The target was a GGDEF domain-containing protein.

Target sequence: MSEYRPISQLPWQVTEDEFLEEARGVGPGGACCAFVIDVSIPQSARSGYAALVIAYARADEPVCIQPDGSAILLVRDGGADAGRVVARRILDQMRRLALDQTLHAAVVPIAADPATAMSDARAAAEAAAPGTIPGSGPSPG

Starting minibinder sequence: SSEERIERRIEALMEEAEEKGLSPRAIRFLAAVAFFFRALKEADEDELSPELKEKFYEPLEKILEDFYEEYLKDEQ

Structure prediction before any mutation:
């Protein structure tokens, strides 16, 4: 019988330094997707949400987990539009688990500085209504 | 209890998944669900009420049965 080691056994998790290095290589054609866990979820449960984001990410979508359990995912091409497609995919899976109403998401393009994109995506996610993706609805109109 | 039932189910599914050599993606998904369950189980009741825990436990059991149906039942 195998011992449970969920997060240490999940591939595709990268450190913040590794994420930023990868994002610099991708450049302005990429995007950051942030997934921030609702404040109502206790710290002890937050890493589980992060594990699910990792589980639903593709092999070419590196995920960095921040100390509060927030997940930042790198989209390599297609900018914010492709990023919103990726974020929608992940939120739809979370909705199947009834977790989408405690998860906040946002997408920002990588412009000149990946670190800025990471922090901006997180801040936008913190401000977003749960289960939605800013810019996928009324932003153009 | 719901926790005991879910824990036994996860353990059984992990053993069967390893025995049958399921794909890395399937194992990753099951491990993530197991990790989420452990996080809920270990959460302080003052931080996460028993009522809220049960709201997560119900979908977890459904997810585990859906995993079984998708990855393990069709191994005839």

All structures and binding effects here were computed rather than measured, so read each as a prediction.

Due to the binder substitution Ala32 to Phe, the predicted interaction was undermined. In the starting design, this alanine in helix 2 lay against the target's Ala51, whereas the mutant could not be placed reliably on the target. A phenyl ring was probably too bulky for a spot occupied by a methyl group. The starting design remained the baseline.

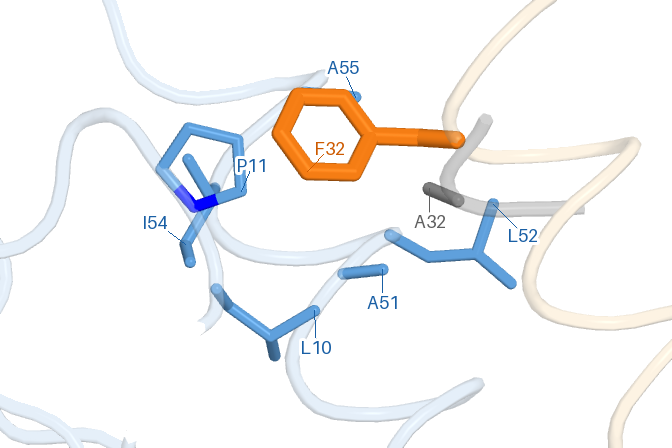
Ala32 to Phe, with the old side chain in gray, the new one in orange, and target residues including Ala51, Leu52 and Ala55 in blue. These views use one predicted model apiece and draw its polar contacts as dashes; the description keeps to bonds found in a majority of the models.

The double change of Ala39 to Ile and Pro59 to Ala greatly helped predicted binding. In helix 2, Ala39 had only grazed the target's Ser44, while isoleucine rested on target Gly48, whose lack of a side chain leaves room for a larger partner. In helix 3, Ala59 kept proline's contact with target Leu97 and added Leu99, and binder Lys62 came against target Arg96 and Leu97, despite sharing the arginine's charge. Some packing was lost at binder Ala32, Phe36 and Glu47. Better filling and a more regular helix without proline may both have contributed. This mutant became the baseline.

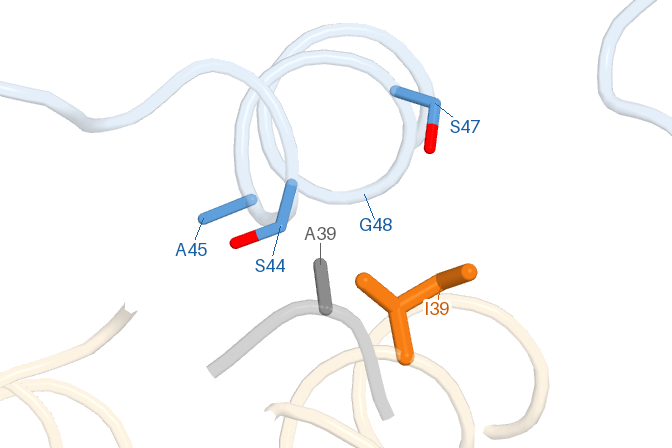
Ala39 to Ile, with target Ser44, Ala45, Ser47 and Gly48.

Once Glu47 to Tyr and Asp66 to Ser were introduced, binding was expected to fall far below the baseline. The binder's loop residue Glu47 had hydrogen-bonded to target Ser44, and Asp66 in helix 3 had formed a salt bridge with target Arg96. The mutant had no dependable bound arrangement. Serine cannot supply the charge for that bridge, but the bulky tyrosine may also have been responsible.

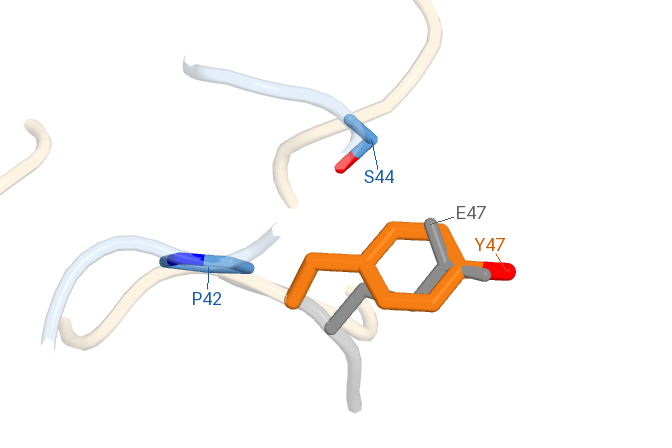
Glu47 to Tyr, with target Pro42 and Ser44.

Modelling estimated that Ala32 to Val with Glu47 to Arg diminished binding. Valine kept the baseline alanine's contact with target Ala55 and also reached Trp12 and Ala51. Arginine lost the hydrogen bond to target Ser44 and merely brushed that residue and Pro42. Added contacts do not guarantee a better design: valine may have crowded a close fit, or arginine may have suited the loop poorly.

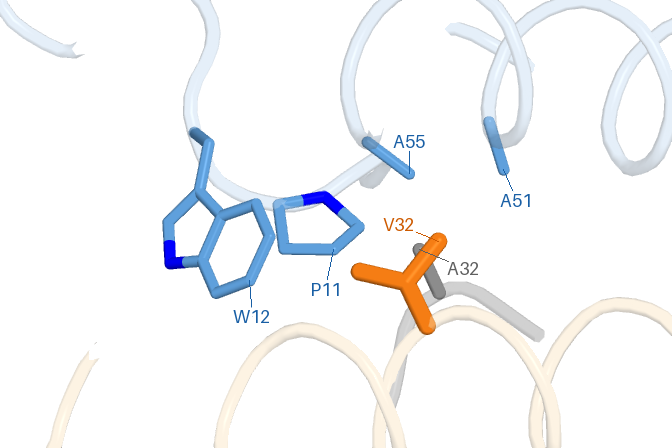
Ala32 to Val, with target Pro11, Trp12, Ala51 and Ala55.

Here is what Phe36 to Tyr and Asp66 to Glu did to this binder: they lowered its predicted affinity. Tyrosine in helix 2 touched target Gly48 and Leu52 just as phenylalanine had. The longer glutamate, however, did not maintain the salt bridge to target Arg96, and binder Lys62 also lost touch with that arginine. Keeping the charge was thus not enough to keep the pairing, and placing a hydroxyl on a nonpolar patch may have added a cost.

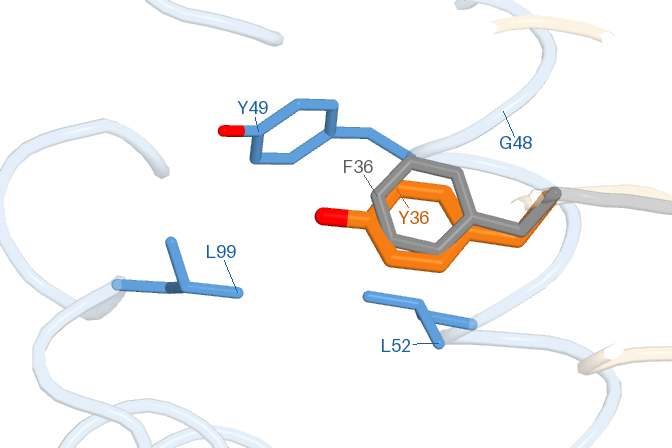
Phe36 to Tyr, with target Gly48, Tyr49, Leu52 and Leu99.

The mutant with Glu47 to Met and Phe56 to His showed little predicted change from the baseline. Methionine traded the hydrogen bond with target Ser44 for packing against Pro42. In helix 3, Phe56 had touched target Ile41, Tyr49 and Leu99; histidine kept only Tyr49, but also hydrogen-bonded to it. Binder Ile63 reached target Leu52 and binder Asp66 bonded to target Tyr56, while binder Lys62 left target Arg96. Gains and losses apparently balanced, and neither substitution was kept.

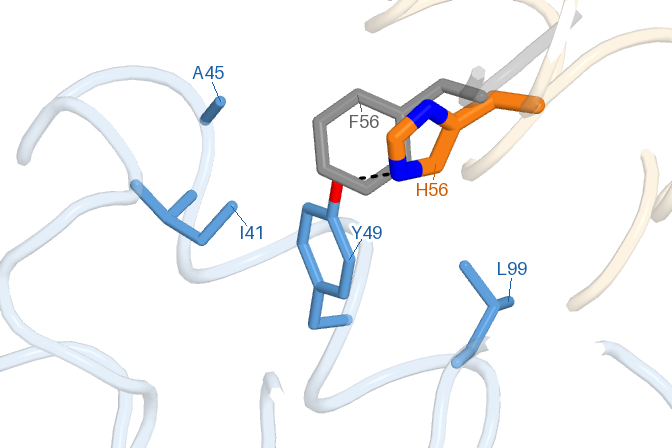
Phe56 to His, with target Ile41, Ala45, Tyr49 and Leu99.

Due to Arg28 to Phe and Glu47 to His, the modelled interaction was severely undermined. Arg28 in helix 2 had lain along target Pro11 and Trp12, and Glu47 had bonded to target Ser44. A rigid ring may fit poorly where arginine's flexible chain had rested, but no trustworthy complex emerged to show which substitution mattered.

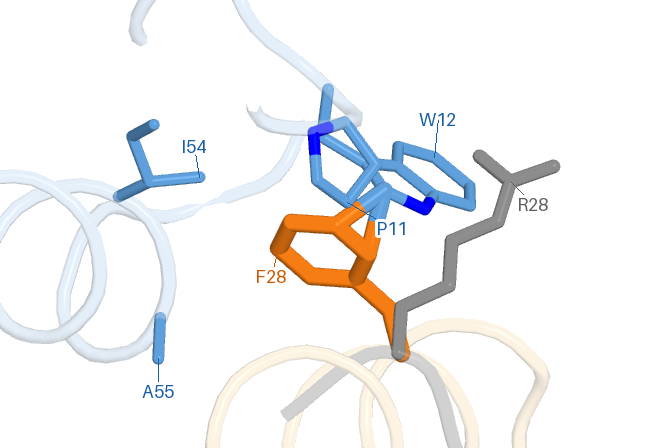
Arg28 to Phe, with target Pro11, Trp12, Ile54 and Ala55.

Changing Arg25 to Ser and Ile39 to Met, both in helix 2, hurt predicted binding. Arg25 had leaned on target Trp12, which the short serine scarcely reached. Methionine still covered target Gly48. The cost could have come from less packing on the tryptophan, or from exchanging a compact, branched side chain for a more flexible one.

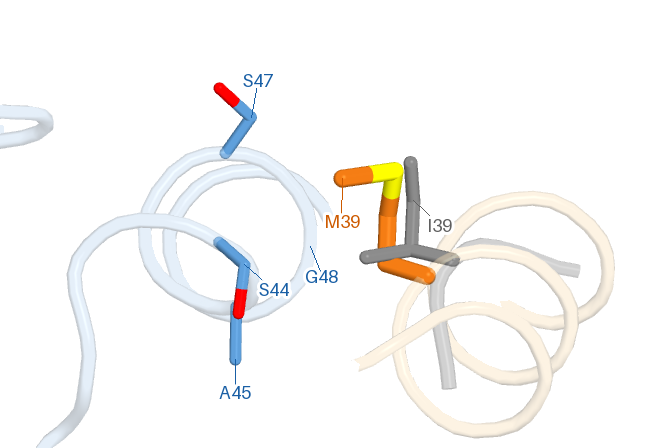
Ile39 to Met, with target Ser44, Ala45, Ser47 and Gly48.

With Phe29 to Tyr and Phe36 to Val in place, binding was expected to drop sharply relative to the baseline. These helix 2 rings had covered a target helix, Phe29 at Ala55 and Tyr56, and Phe36 at Gly48 and Leu52. The mutant's position on the target was uncertain. Valine plausibly left a gap where the ring had been, although the new hydroxyl at position 29 could also have interfered.

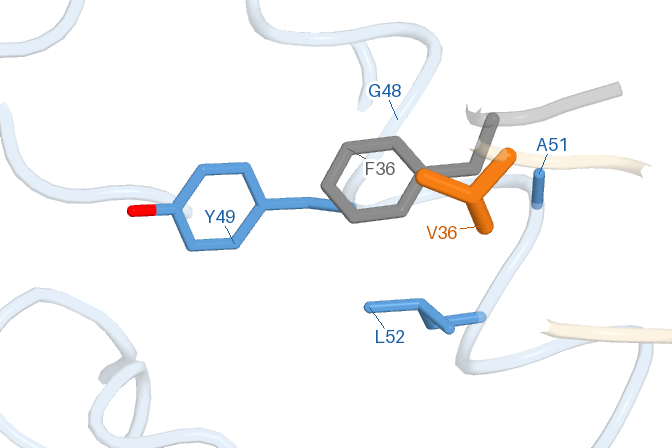
Phe36 to Val, with target Gly48, Tyr49, Ala51 and Leu52.

The calculations estimated that Arg28 to Tyr with Arg38 to Gly diminished binding. Tyrosine retained target Trp12 but lost Pro11, and position 38 had no lasting target contact in either form. Binder Ala32 also parted from target Ala55, and binder Glu47 lost its bond to target Ser44. The ring may have shifted the fit, or glycine may have loosened helix 2.

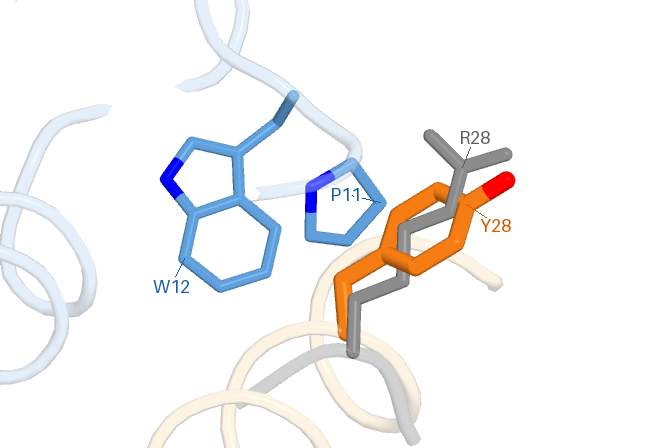
Arg28 to Tyr, with target Pro11 and Trp12.

Here is what Arg38 to Met did on its own: it left predicted affinity about the same. Methionine reached target Tyr4, which arginine had not engaged, while binder Arg28 gained target Ile54 and binder Ala32 gained target Ala51. Binder Lys62 lost contact with target Arg96. The new packing brought no clear net benefit, and the baseline stayed as it was.

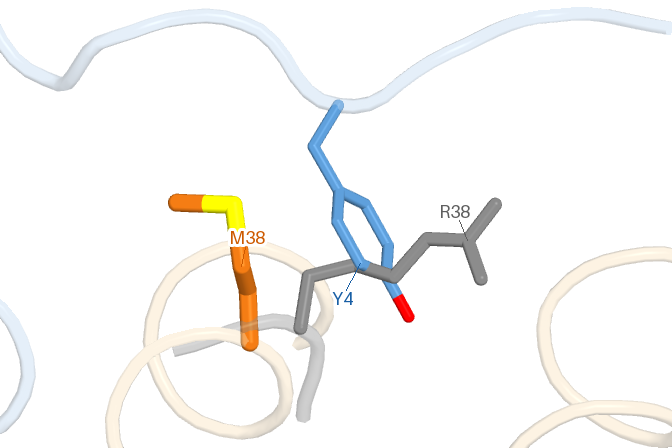
Arg38 to Met, with target Tyr4.

The mutant with Phe36 to Gln and Glu42 to Met was a large predicted regression from the baseline. Phe36 had covered target Gly48 and Leu52, whereas Glu42, farther along helix 2, had only skimmed target Tyr4. No reliable binding mode was found. Putting a polar amide on that nonpolar patch seemed the likelier cause, since every mutant that replaced Phe36 fared worse, though none replaced it alone.

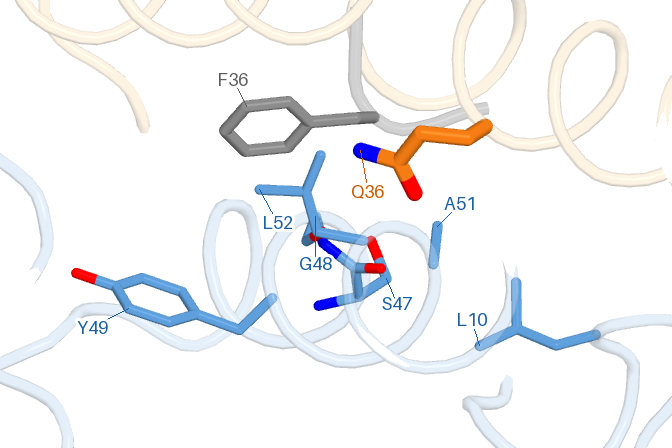
Phe36 to Gln, with target residues including Gly48, Tyr49 and Leu52.

Due to Phe35 to Ala and Arg38 to Phe, the predicted interaction was reinforced. Phe35 in helix 2 had touched target Ile7, Leu10, Ser47 and Gly48, of which alanine kept only Leu10. The new Phe38 settled against target Tyr4. Alanine favors helices and may have eased a crowded spot, while the aromatic pairing may have added useful packing. Methionine had reached Tyr4 without benefit, however, so touching that residue was not a sufficient explanation. Both substitutions entered the baseline.

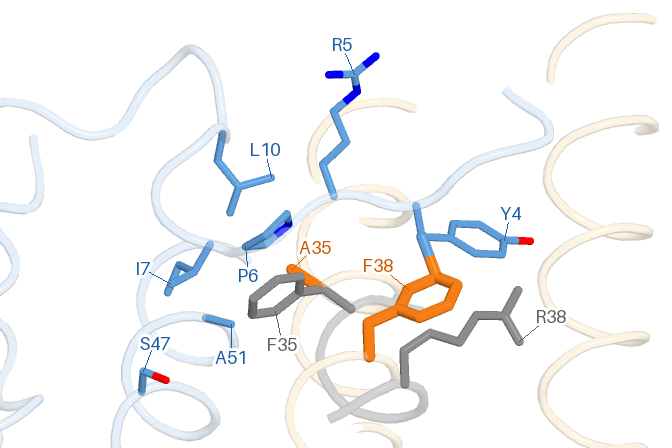
Phe35 to Ala and Arg38 to Phe, with target residues including Tyr4, Ile7, Leu10 and Ser47.

The change of Arg28 to Lys and Phe29 to Met hurt predicted binding. In this baseline, Arg28 touched target Trp12 and hydrogen-bonded to the backbone of Ala57. Lysine kept both, added packing with target Pro11, Ile54 and Ala55, and bonded to the Ile54 backbone. Methionine preserved the contacts with target Ala55 and Tyr56. Apart from a lost bond between binder Arg25 and the target's Ala57 backbone, the contacts did little to explain the decline.

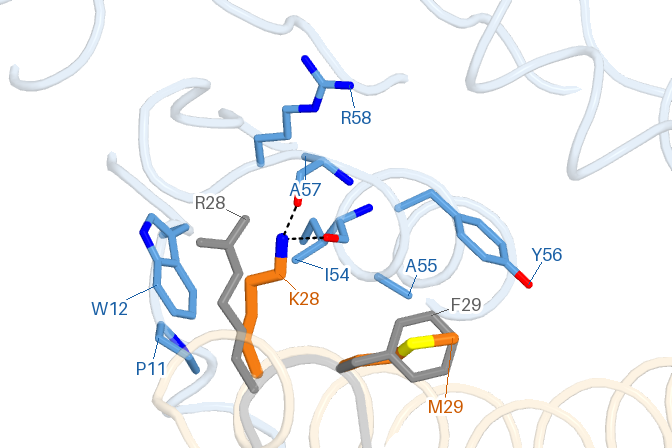
Arg28 to Lys and Phe29 to Met, with target residues including Trp12, Ile54, Ala55, Tyr56 and Ala57.

Once Glu47 to Ser was introduced, binding was expected to increase relative to the baseline. Glutamate had hydrogen-bonded to the side chain and backbone of target Ser44; serine gave up those bonds and nestled against Pro42. Binder Ile39 gained target Ala45, and binder Lys55 exchanged a bond to the target's Ala98 backbone for packing with Leu99. Exposed hydrogen bonds compete with water and are often worth little, so a small residue may have allowed a more useful close fit. Ser47 was carried forward.

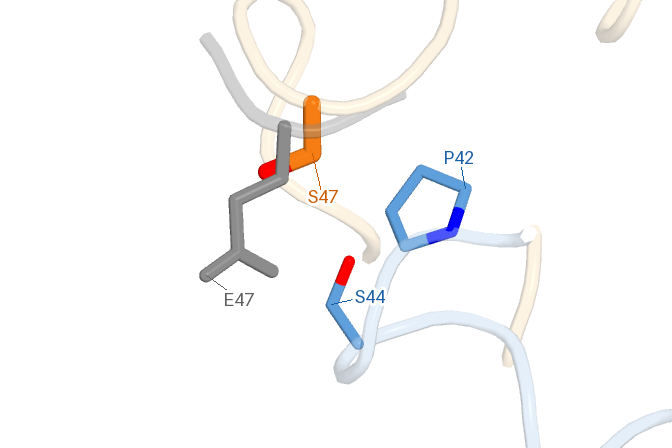
Glu47 to Ser, with target Pro42 and Ser44.

Modelling estimated that Ser47 to Glu with Leu48 to Val diminished binding. Glutamate recovered a hydrogen bond to target Ser44, but neither loop residue now sat firmly against Pro42, which the shorter valine only grazed. Binder Ala31 lost target Pro11 and binder Ile39 lost target Ala45, although binder Phe38 regained target Tyr4. Reversing the favorable serine substitution probably contributed, leaving valine's share uncertain.

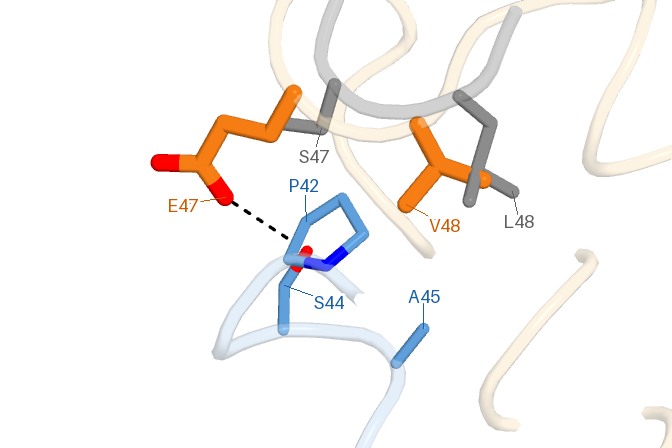
Leu48 to Val and Ser47 to Glu, with target Pro42, Ser44 and Ala45.

Here is what Val33 to Ile and Ser47 to Glu did to the binder: they lowered its predicted affinity. Position 33 in helix 2 stayed at the margin, with valine faintly contacting target Ala55 and isoleucine brushing Leu52 as well. Glutamate kept target Pro42 and bonded to Ser44, and binder Lys55 recovered its bond to the target's Ala98 backbone. These contacts did not account for the loss, though it agreed with a preference for serine over glutamate at position 47.

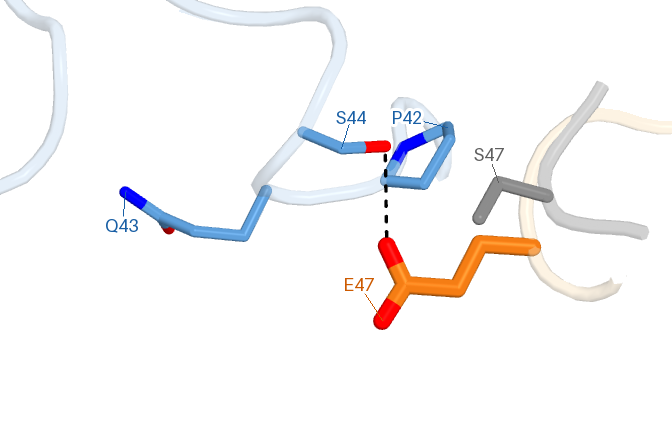
Ser47 to Glu, with target Pro42, Gln43 and Ser44.

The best design overall carried Phe35 to Ala, Arg38 to Phe, Ala39 to Ile, Glu47 to Ser and Pro59 to Ala. It was predicted to bind far better than the starting design, with a confidently modelled interface.

Final sequence: SSEERIERRIEALMEEAEEKGLSPRAIRFLAAVAAFFFILKEADEDSLSPELKEKFYEALEKILEDFYEEYLKDEQ

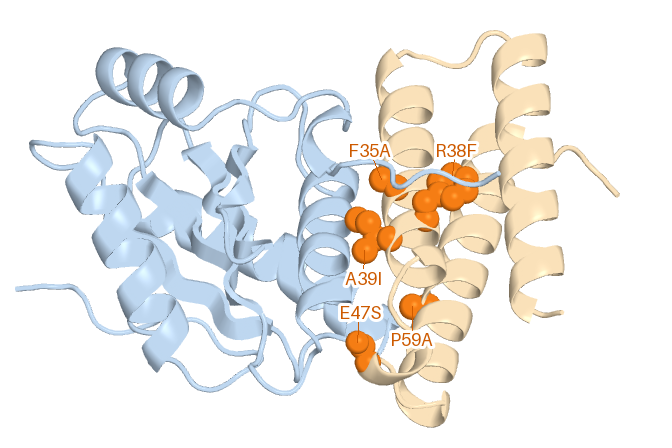
The whole final complex, with the target in pale blue, the binder in pale orange and the side chains that differ from the start as orange spheres.

For this target, the predictions favored a largely nonpolar helix 2 with carefully matched side-chain sizes. Binder Phe29, Phe36 and Ile39 covered the target helix from Ala45 to Tyr56, while small alanines at binder positions 31, 32 and 35 met target Pro11, Ala55 and Leu10, respectively. Binder Arg28 lay along target Pro11 and Trp12. Binder Phe38 was favored together with Ala35, although in the final complex it was binder Glu42 that rested on target Tyr4.

In the binder's loop, the predictions favored a small serine at 47 beside Leu48, both against target Pro42. In helix 3, nonpolar Phe56, Ala59 and Ile63 covered the target's Leu97 and Leu99 patch, and binder Asp66 paired with target Arg96. The clearest things to avoid were a large ring at binder position 32 and glutamate in place of Ser47. Mutants that replaced binder Arg28, Phe29, Phe36 or Asp66, or shortened Arg25 or Leu48, were also disfavored, though each of those warnings came from paired substitutions.